Engineer: A serine sits amid the leucines on a helical face of our target, a GAF domain-containing protein from Cyanophyceae. The binder is a 64-residue minibinder.

Target sequence: MTPDLGWQPDTSEDISPSNPQVLVEQLHYYKCLLADLLTVSLSLSSTNDLRTFLESVLATTRKMTASDAGSIYLIDRSAPVHTVCFEVSQNDSQPDRSLVNFAVPLNQDSIVGYVAMTGETLNLSDVRDLPDDAVYQHHKTFDYDIEYHTRSVLAVPMFDSQKRTSGVFQLINRKVQDISITSDNVREITLAYSDLDEKLLKAIASQISLYIERSQLLGQVFPS

Starting binder sequence: MFDEELVLLYSEFFAEHFRDRPDLSYEEIKQYFKTFMRLLRGLGFIEREISDEYFDEFYEKYMR

Here is the predicted structure of the unmutated complex.
């Protein structure tokens, strides 16, 4: 049987099971996780331009979480109407459709707007089956425009040095097979994001928010 | 496993990937190490914050 893409050990218990095959899989997973964390560490310490940095971190984080798609958003408060802007966006199933330079209003009507305004993490197993009291919804406009099918979403806030939300880090469609997501397969090959995925994304977000703030400051002083 | 032992385990993992890197300065390696350990702490894999002194002692013993 082919092992599932996106397999993860149970992180709430000891990692010393009695089954040798499970132990081998756990050791392999953690070794790969640690290697990917080193890659993120190198990106965070580099002097690359902001877009190159964010592309690398997003790509590595998507690999670590088996995410078909993801985006990093920055909040633009420079105009009277505040917006949440796609700074980088990646999608394995629609690699030629870029959302960079698109923006949505900063409000609680959208998933990303809610995270940006409240500073709360959303870990949604299926955006078509939201909690009854949710003030946010999944706006299908982008899915329709790029012919995509969103199911699972993990979105975490990025906080600046003043503890204000400066952006949102979003992962979309954790998957168990390395194939393109279609309307026919999305329910069968996607998973909800785990508690480990949430901790991982929060940890990475806390580190890259300072890099973004530093890059924005340099852009104001040394625009290039 | 005790936090001190985990910190050493992850430090040794780091060293496996950064030993014999003449293209990197000491300060560059230190910053990569500190960022790596902060990520691990954020994940809950270690509890303590890693000091510059810890890295300096580790480097001297294991990476020199």
């Amino acid at each position: 049987m082919t092992p599932d893409l996106g397999w993860q050990p149970d992180t709430s218990e000891d990692i010393s099971p009695s089954n040798p095959q499970v132990l081998v899989e756990q050791l392999h997973y953690y070794k790969c996780l640690l290697a990917d964390l080193l890659t993120v560490s190198l990106s965070l310490s580099s002097t690359n331009d902001l877009r190159t940095f964010l592309e690398s971190v997003l790509a590595t984080t998507r690999k670590m979480t088996a995410s078909d798609a993801g985006s990093i958003y920055l909040i633009d408060r420079s105009a009277p109407v505040h917006t949440v802007c796609f700074e980088v966006s990646q999608n394995d199933s629609q690699p030629d459709r870029s959302l960079v330079n698109f923006a949505v209003p900063l409000n609680q009507d959208s998933i990303v707007g809610y995270v940006a305004m409240t500073g709360e993490t959303l870990n949604l197993s299926d955006v078509r089956d939201l909690p009854d009291d949710a003030v946010y919804q999944h706006h299908k406009t982008f899915d329709y425009d790029i012919e995509y099918h969103t199911r699972s979403v993990l979105a975490v806030p990025m906080f600046d040095s003043q503890k204000r939300t400066s952006g949102v880090f979003q992962l979309i469609n954790r998957k168990v097979q390395d194939i393109s997501i279609t309307s026919d397969n999305v329910r069968e090959i996607t998973l909800a994001y785990s508690d480990l995925d949430e901790k991982l994304l929060k940890a990475i977000a806390s580190q890259i928010s300072l890099y973004i703030e530093r890059s924005q400051l340099l852009g104001q002083v040394f625009p290039s | 496993m005790f936090d001190e032992e985990l910190v050493l385990l992850y430090s040794e993992f780091f060293a496996e990937h950064f030993r014999d890197r003449p293209d990197l300065s000491y300060e560059e390696i230190k910053q990569y190490f500190k960022t790596f350990m902060r990520l691990l702490r954020g994940l809950g894999f270690i509890e303590r914050e890693i000091s510059d002194e810890y890295f300096d002692e580790f480097y001297e013993k294991y990476m020199r």

How do they meet?

Analyst: That serine is the target's S41, and the binder's second helix lies across it and the neighboring leucines. The first helix covers target L34, L38 and L42. All structures and outcomes here are computed predictions of binding, with nothing measured.

Engineer: What does L6->Q + Y26->R + Y59->W do, with a mutation in each helix?

Analyst: The candidate ranks about the same, so the start remains the running best. None of these positions has a steady contact with the target before or after, which probably explains the indifference.

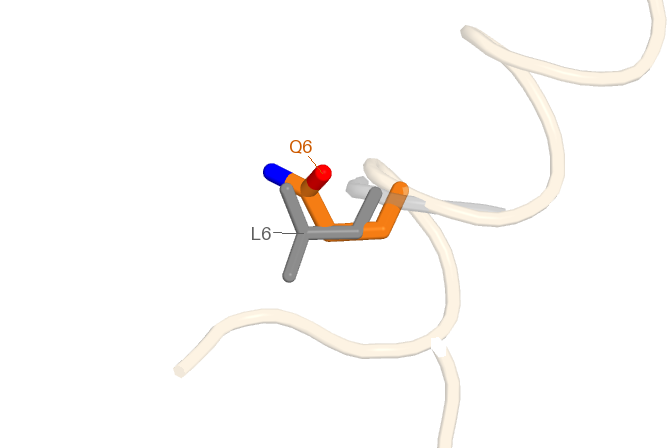
Binder mutation L6->Q, old side chain gray and new orange; target residues, blue in close-ups, are too distant to appear here. Only one of the repeated predictions is pictured each time, with dashes for its possible hydrogen bonds; the text follows the consensus of the predictions, so the two can differ.

Engineer: And R21->Y + Y32->V?

Analyst: Predicted affinity increases greatly, and this becomes the running best. In helix 2, binder Y32 lies against target L42 and S45, with a backbone hydrogen bond to S41. V32 nestles against S41 and L42, its backbone bond going to S45, while binder F36 gains a backbone bond to S41. The smaller valine may let the helix seat more closely. Loop residue 21 also goes from no steady contact to grazing target L42, so the credit cannot be assigned.

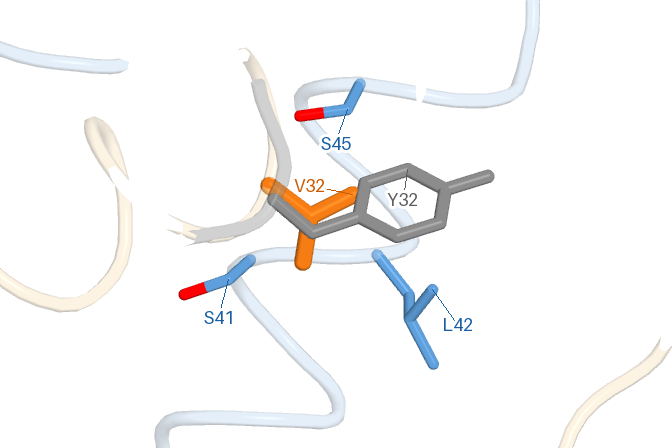
Binder mutation Y32->V with target S41, L42 and S45.

Engineer: Building on that, how does L43->H fare?

Analyst: It ranks far lower. Binder L43, in helix 2, rests against target L37, K199 and L200, and with histidine the binder cannot be placed reliably. A polar ring likely suits this largely greasy patch poorly.

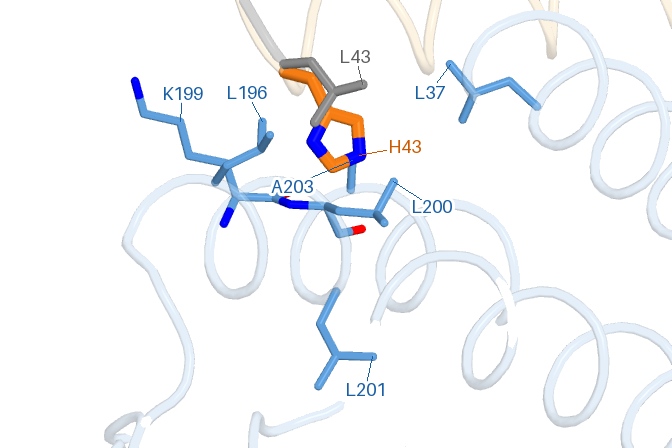
Binder mutation L43->H, laid onto the earlier pose, with target L37, K199 and L200.

Engineer: What about F13->Y + L24->F + E47->K?

Analyst: Predicted affinity is much lower. In helix 1, binder F13 touches target L34, A35 and L38; tyrosine keeps L34 and hydrogen-bonds to the backbone of A35. In the binder's loops, F24 presses on target L42, which leucine only brushes, and position 47 stays out of contact. Binder F36 loses target L34, and binder L39 loses target Q207. Helix 2 may be disturbed, but no mutation is isolated as the cause.

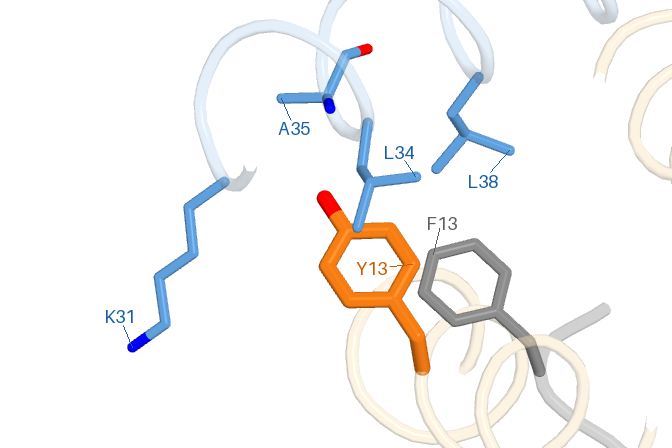
Binder mutation F13->Y with target L34, A35 and L38.

Engineer: How does Y10->L + F13->W + Q31->S compare?

Analyst: It ranks lower than the running best. Binder L10 still meets target L34, and binder W13 keeps the phenylalanine's partners. In helix 2, S31 turns a faint contact with target S45 into a hydrogen bond. However, binder H17 loses target L38, perhaps crowded by the tryptophan one turn away.

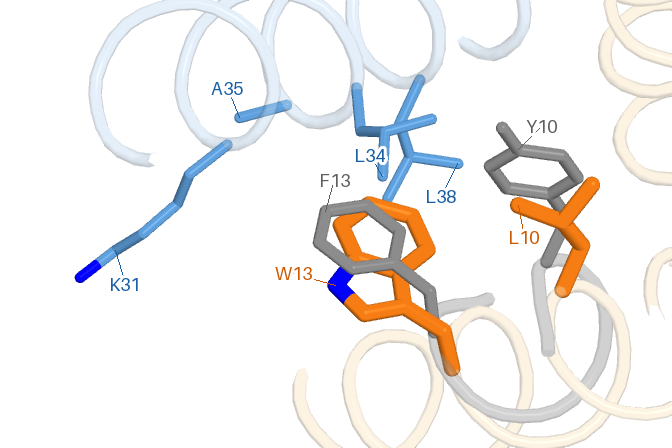
Binder mutations F13->W + Y10->L with target L34, A35 and L38.

Engineer: And F13->L + Y21->F + R38->K?

Analyst: Predicted affinity decreases sharply. No dependable pose emerges, so only the old contacts are available: binder F13 with target L34, A35 and L38, binder Y21 lightly with L42, and binder R38 with Q207. Losing the ring at 13 could matter, though the other mutations may contribute.

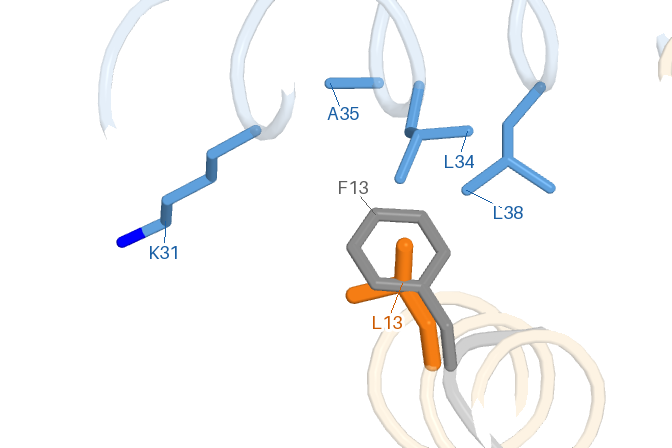
Binder mutation F13->L with target L34, A35 and L38.

Engineer: What happens with F14->W + L39->S?

Analyst: This ranks far lower, and its placement is uncertain. Binder L39, in helix 2, fills a pocket formed by target L37, V40, A203, I204 and Q207. A small, polar serine would probably leave that space unfilled. Tryptophan also adds bulk where binder F14 meets target L38.

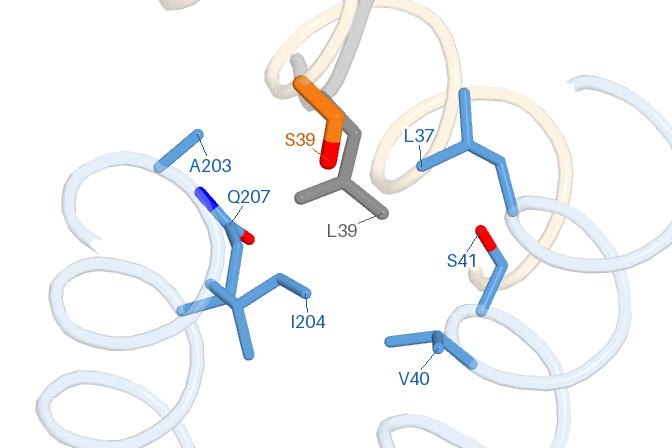
Binder mutation L39->S, laid onto the earlier pose, with target L37, V40, A203, I204 and Q207.

Engineer: How about F13->Y + H17->Q + S51->T?

Analyst: Predicted affinity is essentially unchanged, and the running best stays. Binder Y13 again gives up target L38 and bonds to the A35 backbone, while binder Q17 touches L38 as histidine does. Loop position 51 remains away from the target. Tyrosine can evidently be accommodated, which suggests that its earlier setback involves L24->F or E47->K.

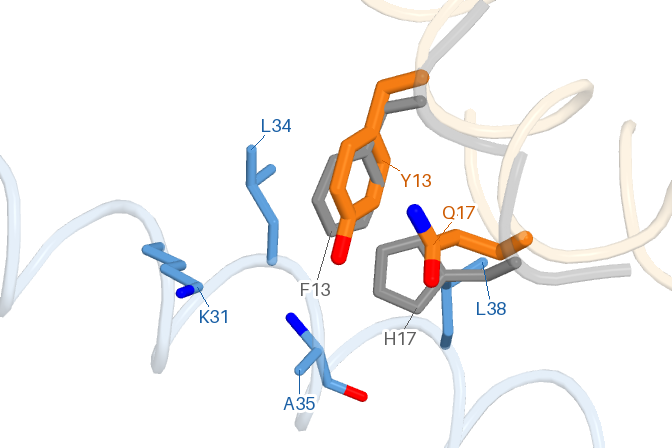
Binder mutations F13->Y + H17->Q with target L34, A35 and L38.

Engineer: What does V32->L + L39->Y give?

Analyst: A much lower rank, with no trustworthy pose. Both mutations enlarge binder side chains already in contact, V32 against target S41 and L42, and L39 in its pocket. The added bulk may hold helix 2 off the surface.

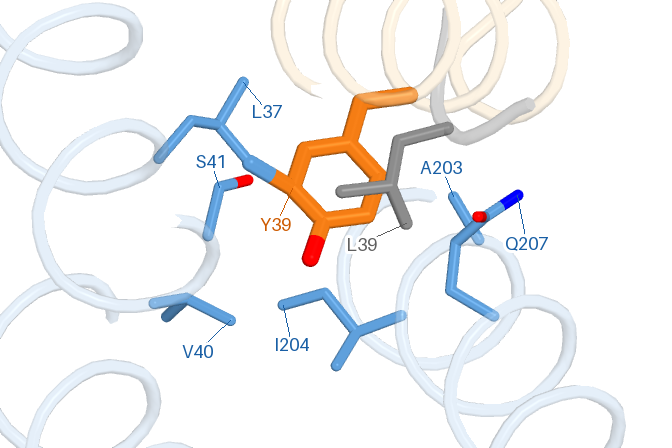
Binder mutation L39->Y with target L37, V40, A203, I204 and Q207.

Engineer: And R38->N alone?

Analyst: It ranks about level and is not carried forward. Binder R38 lies along target Q207, which the shorter asparagine scarcely reaches, and binder F45 loses target Y30. Neither contact seems decisive in this setting.

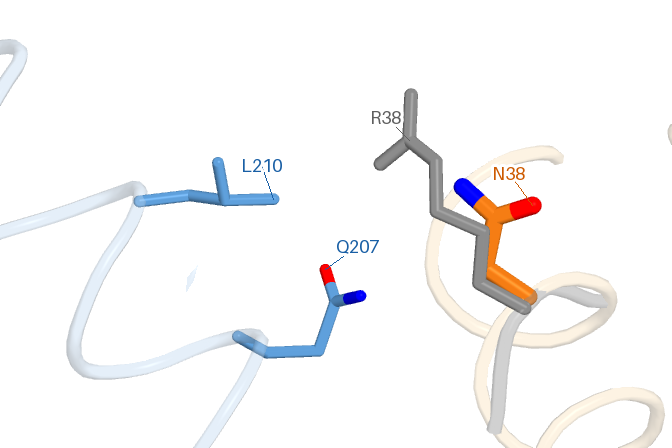
Binder mutation R38->N with target Q207 and L210.

Engineer: What of T35->I + L39->M, both in helix 2?

Analyst: Predicted affinity is far lower. Binder I35 keeps threonine's contacts with target S41 and L44 and adds S45. Binder M39 gains target S41 but loses A203, and binder L43 comes off target L37. Methionine may fit the pocket less well, or isoleucine may suit the serines less than threonine does.

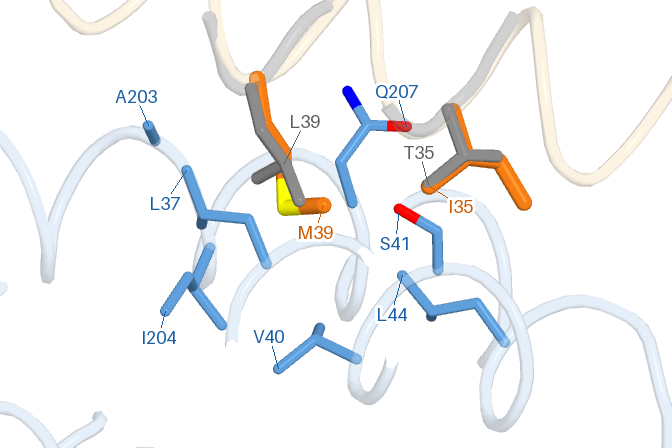
Binder mutations L39->M + T35->I with target L37, V40, S41, L44 and A203.

Engineer: How does F13->Y + H17->K + L24->K do?

Analyst: It ranks higher, and all three mutations enter the running best. Binder Y13 uses its hydroxyl to bond with the target's A35 backbone. Binder K17 keeps the contact with target L38, plausibly through its long hydrocarbon stem, and binder K24 skims L42 as leucine does. Binder F36 loses target L34. Since the tyrosine bond also appears in candidates that do not improve, the lysines probably contribute, though the contacts don't show how.

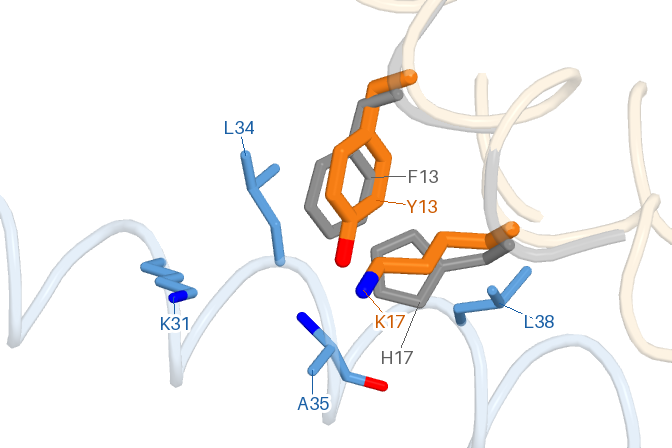
Binder mutations F13->Y + H17->K with target L34, A35 and L38.

Engineer: From there, what about Y10->H + F36->R + L40->Q?

Analyst: Predicted affinity decreases steeply, and the binder finds no reliable position. In the running best, binder Y10 covers target L34, binder F36 covers L37 and L38, and binder L40 lightly touches L34 and L37. More polar or charged replacements are probably poor partners for those leucines and may also unsettle the binder's fold.

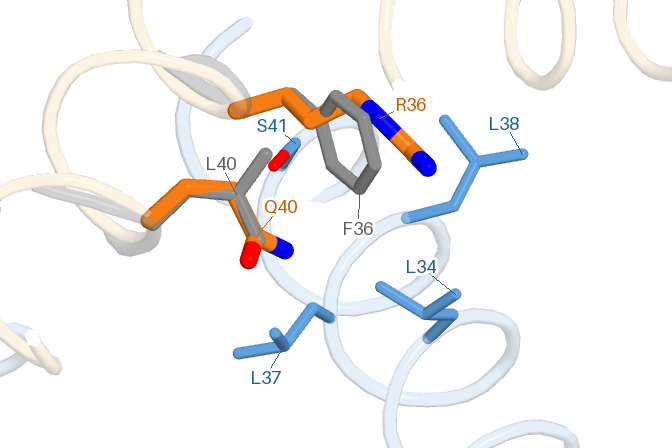
Binder mutations F36->R + L40->Q, laid onto the earlier pose, with target L34, L37, L38 and S41.

Engineer: And V32->Q + R38->S?

Analyst: That candidate ranks far lower. Binder Q32 hydrogen-bonds to target S45 and keeps L42, but leaves S41, and binder F36 loses its backbone bond to S41. Binder S38 hardly reaches target Q207, which binder T35 now touches. Removing arginine also removes a like charge near target R214, yet that does not rescue the design. As shortening residue 38 is tolerated earlier, glutamine is the likelier cause.

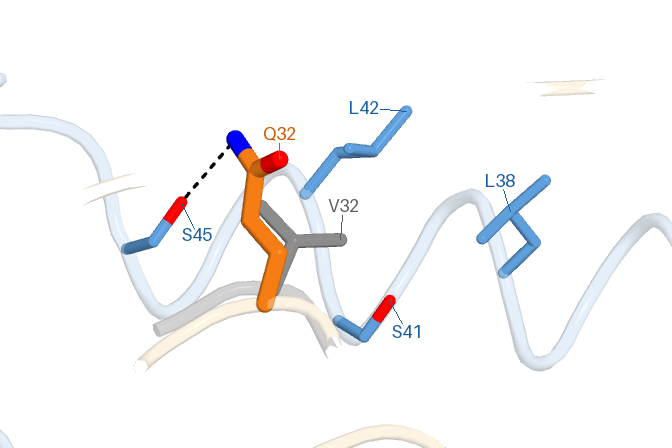
Binder mutation V32->Q with target S41, L42 and S45.

Engineer: What comes of L39->M + L40->F?

Analyst: Much lower predicted affinity, without a credible pose. Binder L39 occupies the pocket by target V40 and A203, while binder L40 only skirts target L34 and L37. Both replacements are hydrophobic, so shape seems to matter too. Methionine at 39 again accompanies a large drop, although it is never tested alone.

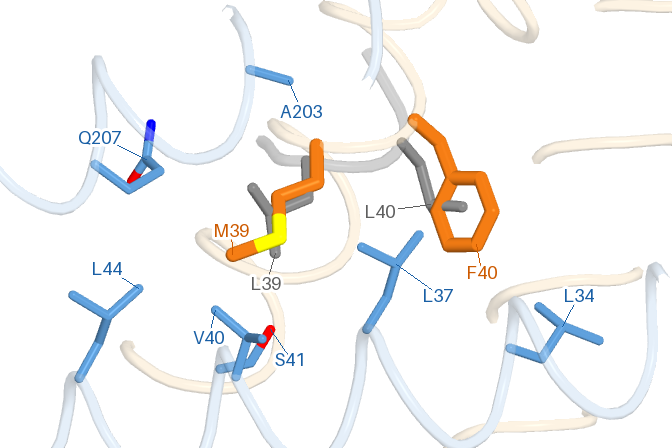
Binder mutations L39->M + L40->F with target L34, L37, V40 and A203.

Engineer: How about F36->Y + L39->V?

Analyst: It ranks far below the running best, and the new contacts cannot be read with confidence. Tyrosine adds a hydroxyl where binder F36 meets target L37 and L38, and valine has less reach than binder L39. A buried polar group or an underfilled pocket could each account for it.

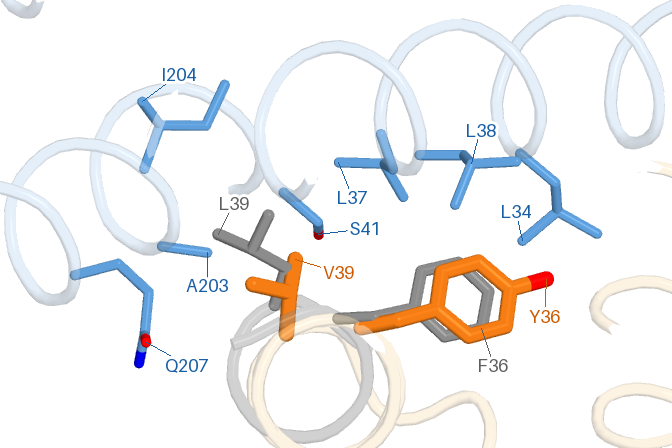
Binder mutations L39->V + F36->Y with target L37, L38, A203 and I204.

Engineer: What does V32->T + T35->E do?

Analyst: Predicted affinity decreases greatly. Binder T32 retains target S41 and L42 and hydrogen-bonds to S45, binder E35 retains S41 and L44, and binder Q31 gains S45. These contacts don't explain the drop. One possibility is the cost of partly burying glutamate's charge beside target L44.

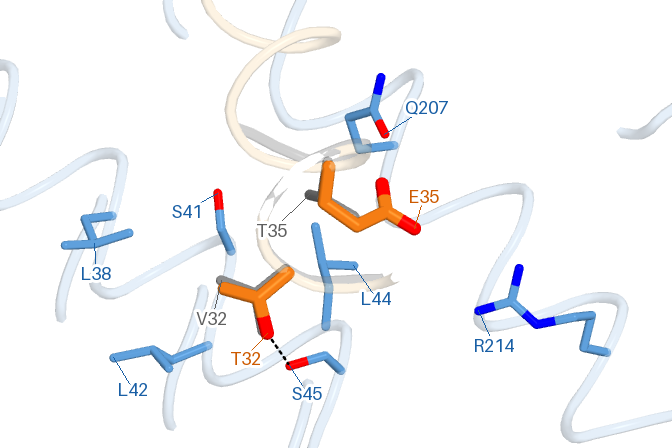
Binder mutations V32->T + T35->E with target S41, L42, L44 and S45.

Engineer: And F18->M, in helix 1?

Analyst: Predicted affinity is higher, making this the running best. Binder F18 touches target L38 and L42; methionine keeps only L42, while binder T35 gains target Q207. This lone mutation earns the credit, perhaps because a flexible side chain lets the neighboring helix settle.

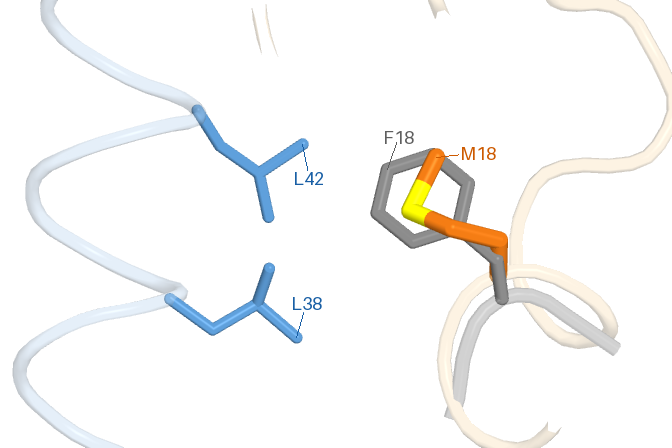
Binder mutation F18->M with target L38 and L42.

Engineer: Which design is best overall?

Analyst: That one, which ranks far higher than the start and has a confidently predicted interface. It carries F13->Y + H17->K + F18->M + R21->Y + L24->K + Y32->V.

Final binder sequence: MFDEELVLLYSEYFAEKMRDYPDKSYEEIKQVFKTFMRLLRGLGFIEREISDEYFDEFYEKYMR

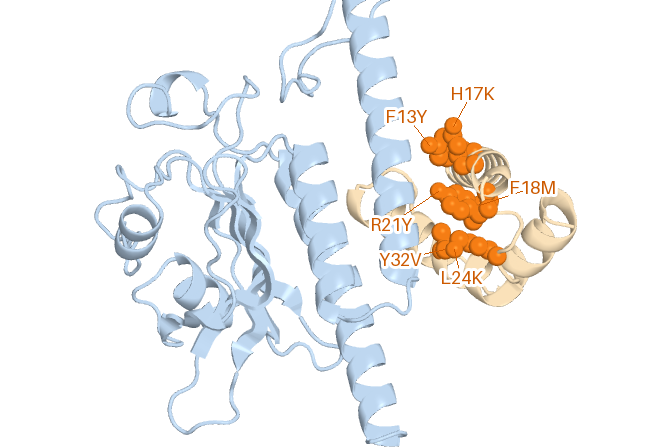
The whole final complex, target pale blue and binder pale orange, with side chains that differ from the start as orange spheres.

Engineer: So what does this target want from a binder?

Analyst: The predictions favor a closely fitted, mostly hydrophobic helix 2. That means binder L39 in the pocket of target L37, V40, A203, I204 and Q207, binder L43 against target L37, K199 and L200, and binder F36 over target L37 and L38. Around target S41 they favor compact side chains, the binder's V32 and T35, along with backbone hydrogen bonds to target S41 and S45.

On helix 1, the favored design has Y10 and Y13 over target L34, the latter bonding to the A35 backbone. Binder F14 and K17 cover target L38, while a flexible M18 and the loop's Y21 cover target L42. Binder F45 adds an aromatic contact with target Y30 and L33.

The predictions disfavor histidine at binder position 43 and, on the evidence of combined mutations only, every replacement tried at 39, polar or larger residues at 32, and charge at 35 or 36. An added hydrogen bond or contact does not by itself mean higher predicted affinity.